A minibinder against an ECF sigma factor

The surface covered by this binder was mostly helical, with tyrosine and phenylalanine side chains set among charged ones. It lay chiefly near the amino terminus of the target, a Bacillota RNA polymerase sigma-24 subunit of the ECF subfamily.

Target sequence: MKLEDVYRKLQPNIYAYFYVKTLHREAAEDLTHEVFYLAFKNFSSFKGKSTIKTWVFSIAKNVLKNYYRSQKYHQRLTEKMEKEKTITETLENEVVKKENNAEVLHLIHSLNYPEKDIVVFRIFGELSFREIGDLLGKSENYARITFHRAKLKLQKELKKDE

Starting minibinder, 93 residues: GLEEQLEEIKKILREAAEKTDSEENREAMLEAAEEIDKLSKSHQRRVAKAVEKVINSELGKDKHAVAVFAAKAYRVAKMRQNGLPEEFQNRII

Here is the predicted structure of the unmutated complex.
């Protein structure tokens, strides 16, 4: 199996993972590039102890961690300086787009670790519960139960807005 | 600059497209070569930066690998214009 074929299949999943986690299109693009760069660079070191999908997502998890660390440093520098907030909202088209996706994504972000990560890996990463367990150092059954509990929480919150 | 980086990327894409036996790779490489200038400048810079990193690594010795990476980097930039990919919008709940 060629890395190029895996890249083609996983690229939408990796982008979606980062977009859902960061809510920033530019960040998701940059992080996706970094994941696949690292996967290409290190493919000869892949030992096959996990699925290649699980291996690529382990890279993605580490890349995201480094991104958040960098964001915390940047945020601290901004807070030390006088900062100006600019809020830009466009007309009704942006509000409609927010309602189509934003409510669900906001609810996902309200989940705590490990529920949030399990939901994002399952829905957007399309990982099996065994693969999710491997990534988090948990059992397959733990990932399955946690996902279903989180899904019920999300469904309940979405119904309140009706 | 950016324009010189993009021209190098297009050259790599076109040369690899001529050599590859894969019609799928050829089509992707040619599309990227023809369409990368149509991206916004911000997307162009991000794609160019990502590809340059590969060029400057040990992977840069394999121009086919660079071209594959560049074609996929273009596709990621194109996908970003839509936000969450459509294939995932119906999976939310």
């Amino acid at each position: 199996m060629k890395l190029e074929d895996v890249y083609r299949k996983l690229q939408p999943n990796i982008y979606a993972y980062f977009y859902v986690k960061t809510l920033h299109r530019e960040a998701a693009e940059d992080l996706t590039h970094e994941v696949f760069y690292l996967a290409f660079k290190n493919f000869s070191s892949f030992k096959g102890k996990s699925t290649i999908k699980t291996w690529v997502f382990s890279i993605a998890k580490n890349v995201l961690k480094n991104y958040y660390r960098s964001q915390k440093y940047h945020q601290r520098l901004t807070e030390k300086m006088e900062k100006e907030k600019t809020i830009t909202e466009t007309l009704e088209n942006e509000v409609v787009k927010k309602e189509n996706n934003a409510e669900v994504l906001h609810l996902i972000h309200s989940l705590n670790y490990p529920e949030k990560d399990i939901v994002v890996f399952r829905i957007f990463g399309e990982l099996s519960f065994r693969e999710i367990g491997d990534l988090l150092g948990k059992s397959e059954n733990y990932a399955r139960i946690t996902f279903h509990r989180a899904k019920l929480k999300l469904q309940k919150e979405l119904k309140k807005d009706e | 600059g950016l324009e010189e980086q993009l021209e190098e990327i297009k050259k790599i894409l076109r040369e690899a497209a001529e050599k590859t036996d894969s019609e799928e790779n050829r089509e992707a490489m040619l599309e990227a070569a023809e369409e990368i200038d149509k991206l916004s400048k911000s997307h162009q810079r991000r794609v160019a930066k990502a590809v340059e990193k590969v060029i400057n690594s040990e992977l840069g010795k394999d121009k086919h690998a660079v071209a594959v990476f560049a074609a996929k980097a273009y596709r990621v930039a194109k996908m970003r214009q839509n936000g969450l990919p459509e294939e995932f919008q119906n999976r939310i709940i």

Every structure and every verdict on binding was computed, not measured. Each candidate was made from the best design so far, called the template, and compared with it.

1. Binder Leu59 went to Ala and Leu84 to Phe. Both sat in loops, Leu59 against target Phe40 and Lys41, and Leu84 against target Ala16, Tyr19 and Phe124. For predicted binding, the pair was strongly detrimental and was dropped. No reliable complex emerged. Lost nonpolar contact or crowding could have been responsible, but the swaps were not separated.

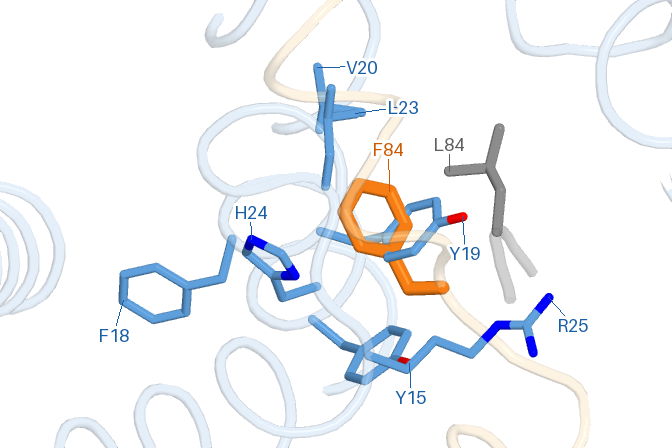
Leu84 to Phe, laid onto the template's pose, with the old side chain gray, the new orange, and target residues including Tyr15 and Tyr19 blue. Throughout, dashed lines are the polar contacts of just the one model drawn; the text follows the consensus of the predictions, so the two can differ.

2. Binder Val76, which lay in helix 4 against target Gln11, Tyr15, Glu29, Thr32 and His33, went to Thr. The swap improved modelled binding and entered the template. Threonine kept the last three contacts and hydrogen-bonded to Gln11. A hydroxyl on a valine-sized side chain probably suited this polar site.

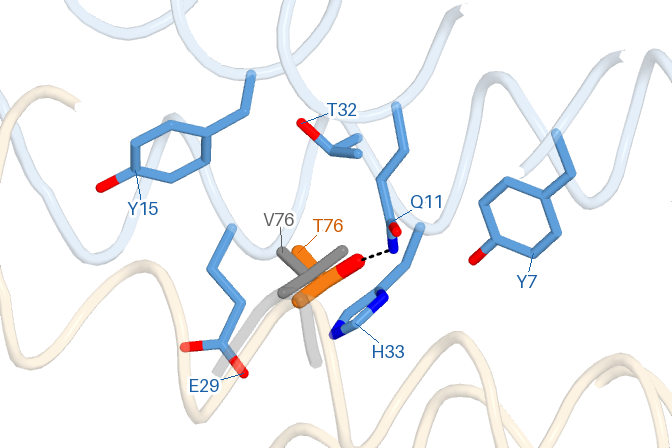
Val76 to Thr among target Gln11, Glu29, Thr32 and His33.

3. Binder Gln81, a helix 4 residue that only grazed target Arg25, went to Ile. This candidate was expected to bind far more weakly and was set aside. It could not be placed with confidence, and glutamine's slight contact did not explain so large a loss.

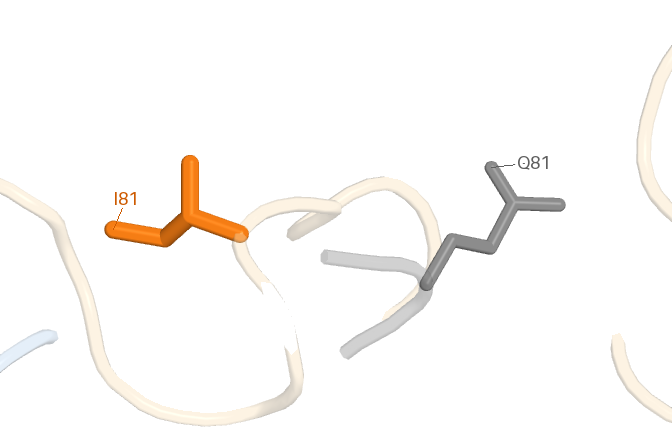
Gln81 to Ile, laid onto the template's pose, with no target residue near enough to draw.

4. Binder Asn25 in helix 2 went to Tyr, and His43 in helix 3 to Arg. The asparagine had hydrogen-bonded to target Glu4, while the histidine had brushed target Glu29. Predicted engagement fell sharply, and the template stood. Without a dependable model of the complex, neither swap could be singled out.

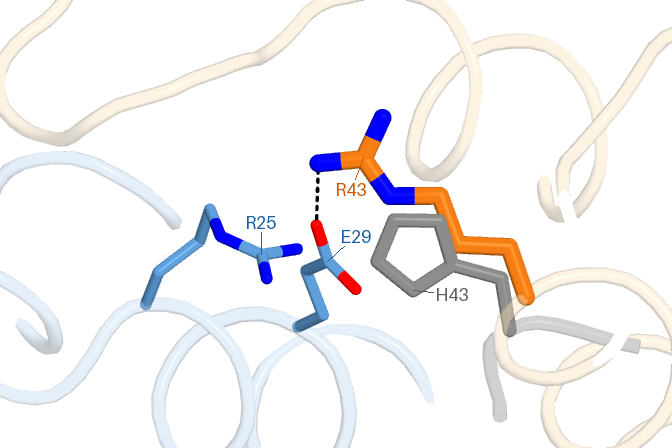
His43 to Arg beside target Arg25 and Glu29.

5. Binder Arg80 in helix 4 went to Ala. It had rested on target Arg25 and Glu26 and formed salt bridges with Glu26 and Glu29. As far as computed binding went, the swap was highly beneficial and was kept. Alanine lay against target Tyr15 and Glu29, and binder Gln81 and Gly83 gained backbone hydrogen bonds to target Arg25 and Tyr15, respectively. The small side chain probably let this segment settle closer, outweighing the lost salt bridges.

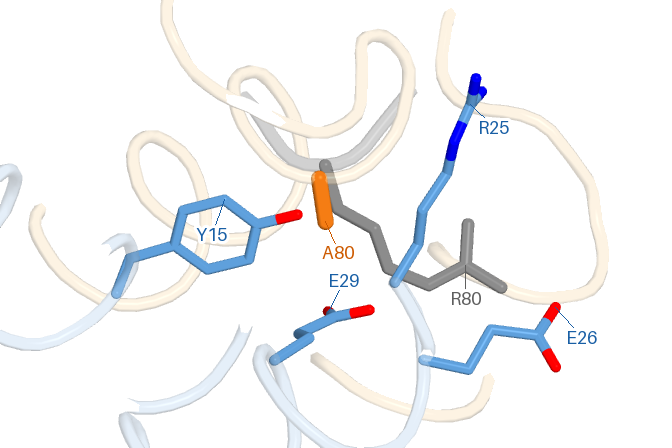
Arg80 to Ala among target Tyr15, Arg25, Glu26 and Glu29.

6. Binder His43, by now hydrogen-bonded to target Glu29, went to Met, and Glu87 in helix 5, which skimmed target Pro12, went to Arg. The pair worsened modelled binding and was discarded. Arg87 gained a hydrogen bond to target Asn13 and a salt bridge with Glu126, but Met43 hardly reached Glu29. Losing the histidine's bond may have outweighed the gains, though neither swap was tested alone.

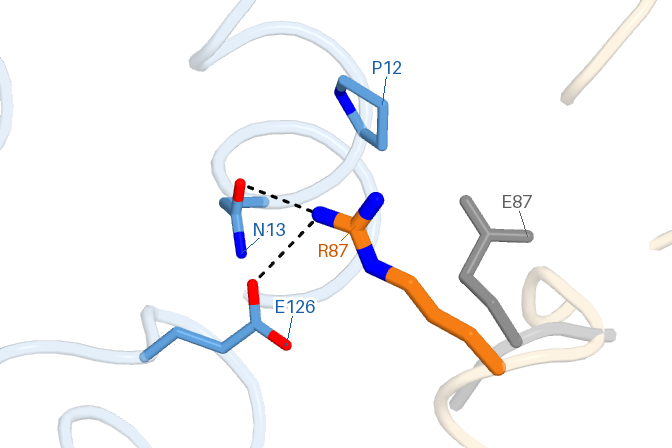
Glu87 to Arg near target Pro12, Asn13 and Glu126.

7. The binder's terminal Ile93, which rested on target Leu158, went to Leu. The candidate was expected to bind about as tightly as the template, which was retained. Leucine made only glancing contact with Leu158, suggesting that this interaction contributed little.

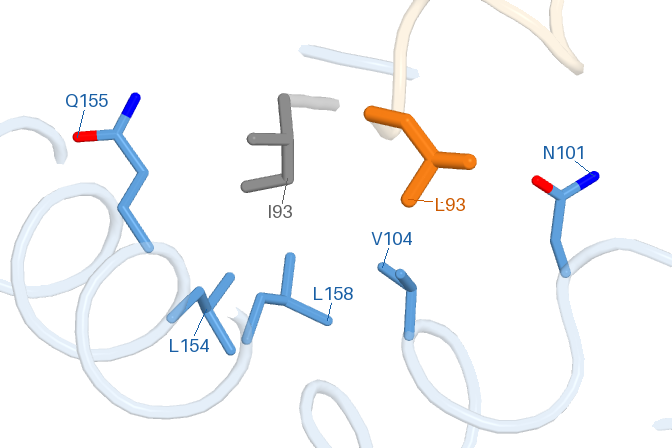
Ile93 to Leu near target Val104, Leu154 and Leu158.

8. Binder Thr76, hydrogen-bonded to target Gln11 and touching Glu29, Thr32 and His33, went to Leu. The swap was detrimental to predicted binding, so threonine stayed. Leucine touched the same residues and target Tyr15 but lacked the hydrogen bond, while contacts elsewhere with target Tyr37, Phe40 and Lys41 were lost. Its bulk may have shifted the binder.

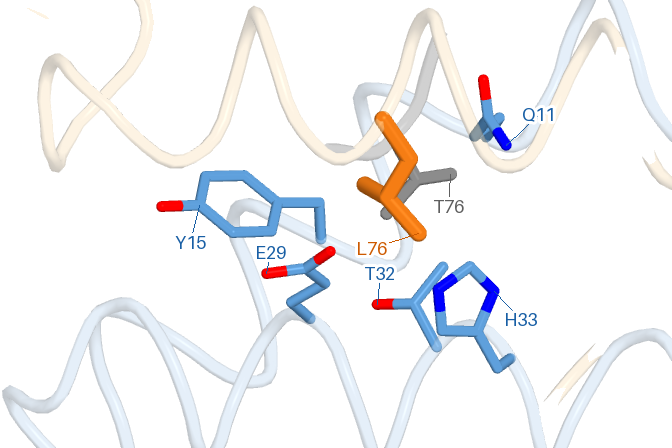
Thr76 to Leu among target Gln11, Tyr15, Glu29 and His33.

9. Binder Ala80, seated against target Tyr15 and Glu29, went to Phe. This greatly worsened modelled binding and was not kept. The ring met target Pro12 and Tyr15, but binder Gly83 and Pro85 lost their hold on Tyr15, and Thr76 left target Glu29. A large side chain apparently disturbed the close fit.

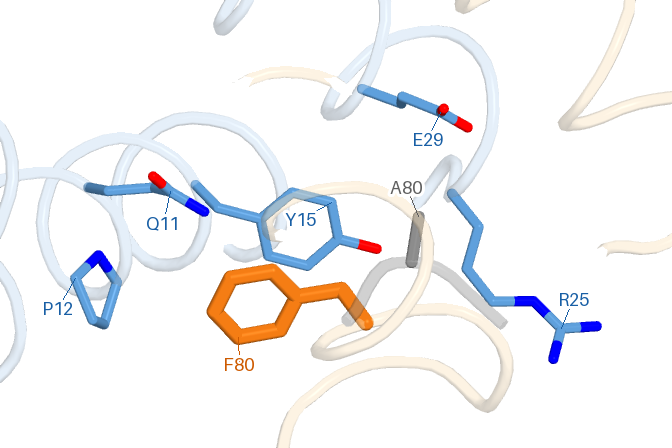
Ala80 to Phe near target Pro12, Tyr15 and Glu29.

10. Binder Glu24 in helix 2, salt-bridged to target Arg8, went to His, and Ala80, against target Tyr15 and Glu29, went to Leu. Much weaker binding was predicted, and both swaps were dropped. No trustworthy arrangement was found. Crowding at position 80 would fit the phenylalanine result, but removing the glutamate's charge could also have mattered.

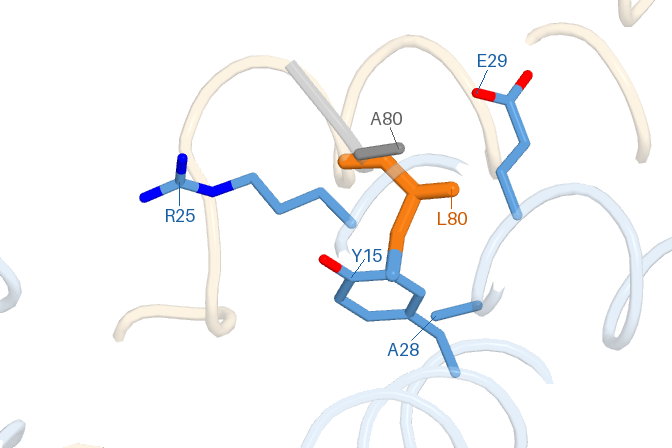
Ala80 to Leu near target Tyr15, Arg25, Ala28 and Glu29.

11. In binder helix 4, Lys72 went to Gly and Arg75 to Gln. The lysine had lain on target Tyr7 and made a backbone hydrogen bond to Gln11, which the arginine only grazed. Computed engagement improved, and both swaps joined the template. Neither new residue made much contact, but binder Phe69 now met target Tyr7, Ala73 gained a backbone hydrogen bond to it, and Thr76 pressed against target Gln11. Some contacts lapsed, including binder Glu24's salt bridge. Shedding bulk and positive charge together may have helped the helix seat.

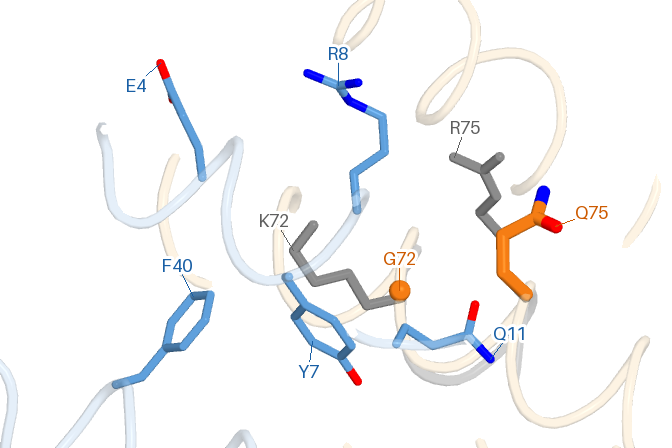
Lys72 to Gly and Arg75 to Gln near target Tyr7, Arg8 and Gln11.

12. Binder Asn25, which now touched target Glu4 and hydrogen-bonded to Arg8, went to His. For predicted binding the swap was roughly neutral, and the template stood. Histidine merely brushed target Glu4 and Asp5, and binder His64 lost its hydrogen bond to Glu4. These polar contacts seemed to count for little.

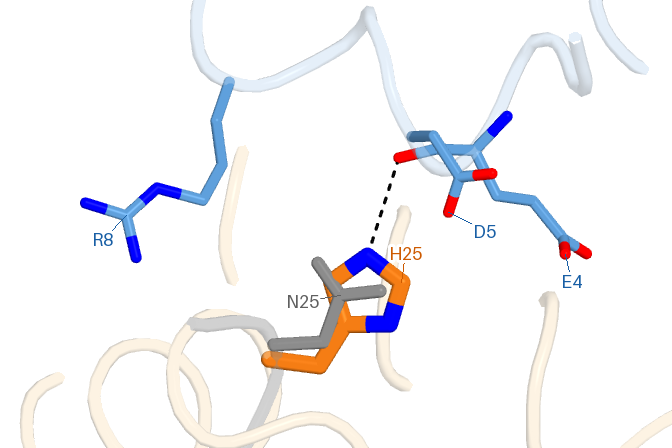
Asn25 to His near target Glu4, Asp5 and Arg8.

13. Binder Asn25, with the same contacts, went to Gly, and Asn82 in helix 4, which skimmed target Arg25, went to Glu. The pair left modelled binding much as it was and was not adopted. Both new residues made only marginal contact. Binder Glu24 regained its salt bridge with target Arg8, perhaps offsetting the lost hydrogen bond.

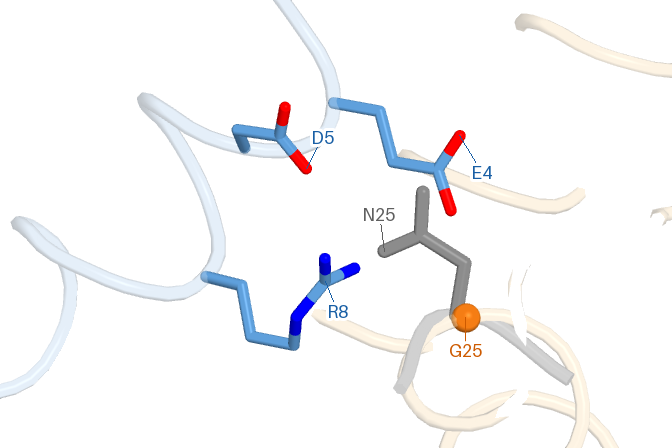
Asn25 to Gly near target Glu4, Asp5 and Arg8.

14. Binder Ala80 went to Met. In this template alanine touched target Tyr15, Arg25 and Glu29 and made a backbone hydrogen bond to Arg25. The candidate was expected to bind more weakly, so alanine stayed. Methionine kept only the Tyr15 contact, suggesting that even a flexible side chain could be too large here.

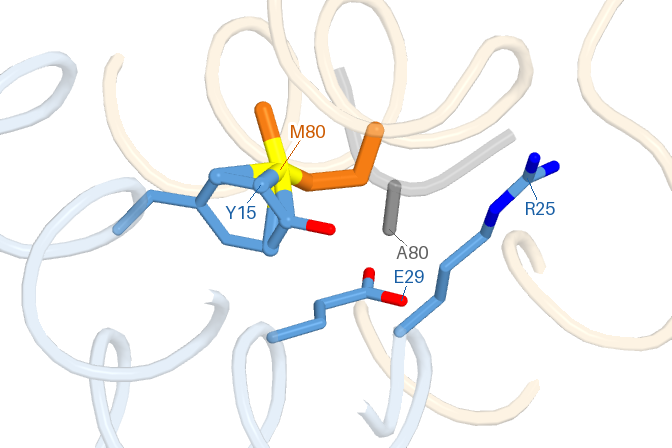
Ala80 to Met near target Tyr15, Arg25 and Glu29.

15. In binder helix 5, Gln89 went to Ala and Arg91 to Lys. The glutamine had hydrogen-bonded to target Asn101, while the arginine had bonded to the backbone of target Ile123 and paired with Glu126. Predicted engagement was comparable, and the template was unchanged. Both hydrogen bonds disappeared, but lysine still touched Ile123 and kept the salt bridge, which may have sufficed.

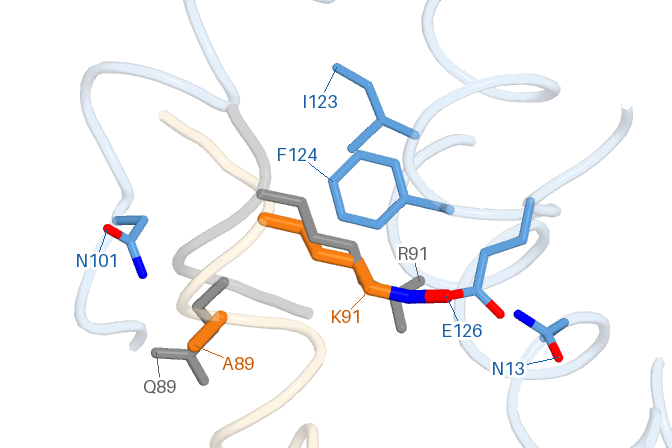
Gln89 to Ala and Arg91 to Lys near target Asn101, Ile123 and Glu126.

The best design was candidate 11, carrying Val76 to Thr, Arg80 to Ala, Lys72 to Gly and Arg75 to Gln. Its complex was modelled with confidence, and its predicted binding was far better than that of the start.

Final sequence: GLEEQLEEIKKILREAAEKTDSEENREAMLEAAEEIDKLSKSHQRRVAKAVEKVINSELGKDKHAVAVFAAGAYQTAKMAQNGLPEEFQNRII

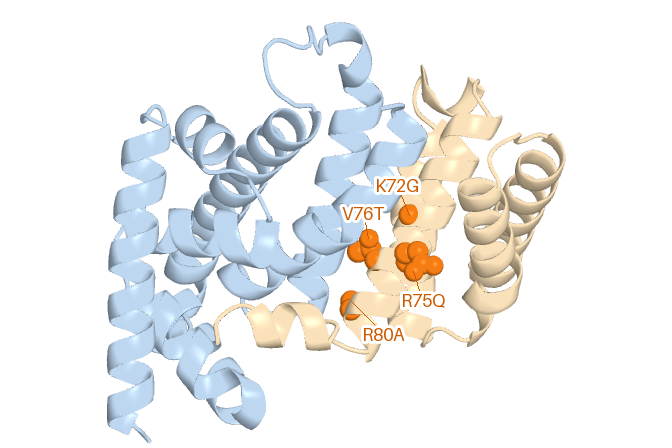
The whole final complex, with the target pale blue, the binder pale orange, and side chains that differ from the start as orange spheres.

The predictions favored a close fit along binder helix 4. Position 80, facing target Tyr15, Arg25 and Glu29, did best with alanine, ahead of arginine, phenylalanine and methionine. Position 76 preferred threonine, compact and able to hydrogen-bond to target Gln11, over valine or leucine. Gly72 and Gln75 were favored as a pair.

Around these, nonpolar binder residues covered the target's aromatic patches in the model: Leu59, Val68 and Phe69 around target Tyr37 and Phe40, Met79 and Leu84 on Tyr15, and Phe88 and Ile92 on Phe124. Binder Arg46, Lys53 and Arg91 supplied positive partners for target Asp30, Glu34 and Glu126, respectively. Binder positions 25, 82, 89, 91 and 93 tolerated some change. The predictions argued against bulk at 76 or 80, against isoleucine at 81, and against the paired swaps tried at 59 and 84, 25 and 43, 43 and 87, and 24 and 80.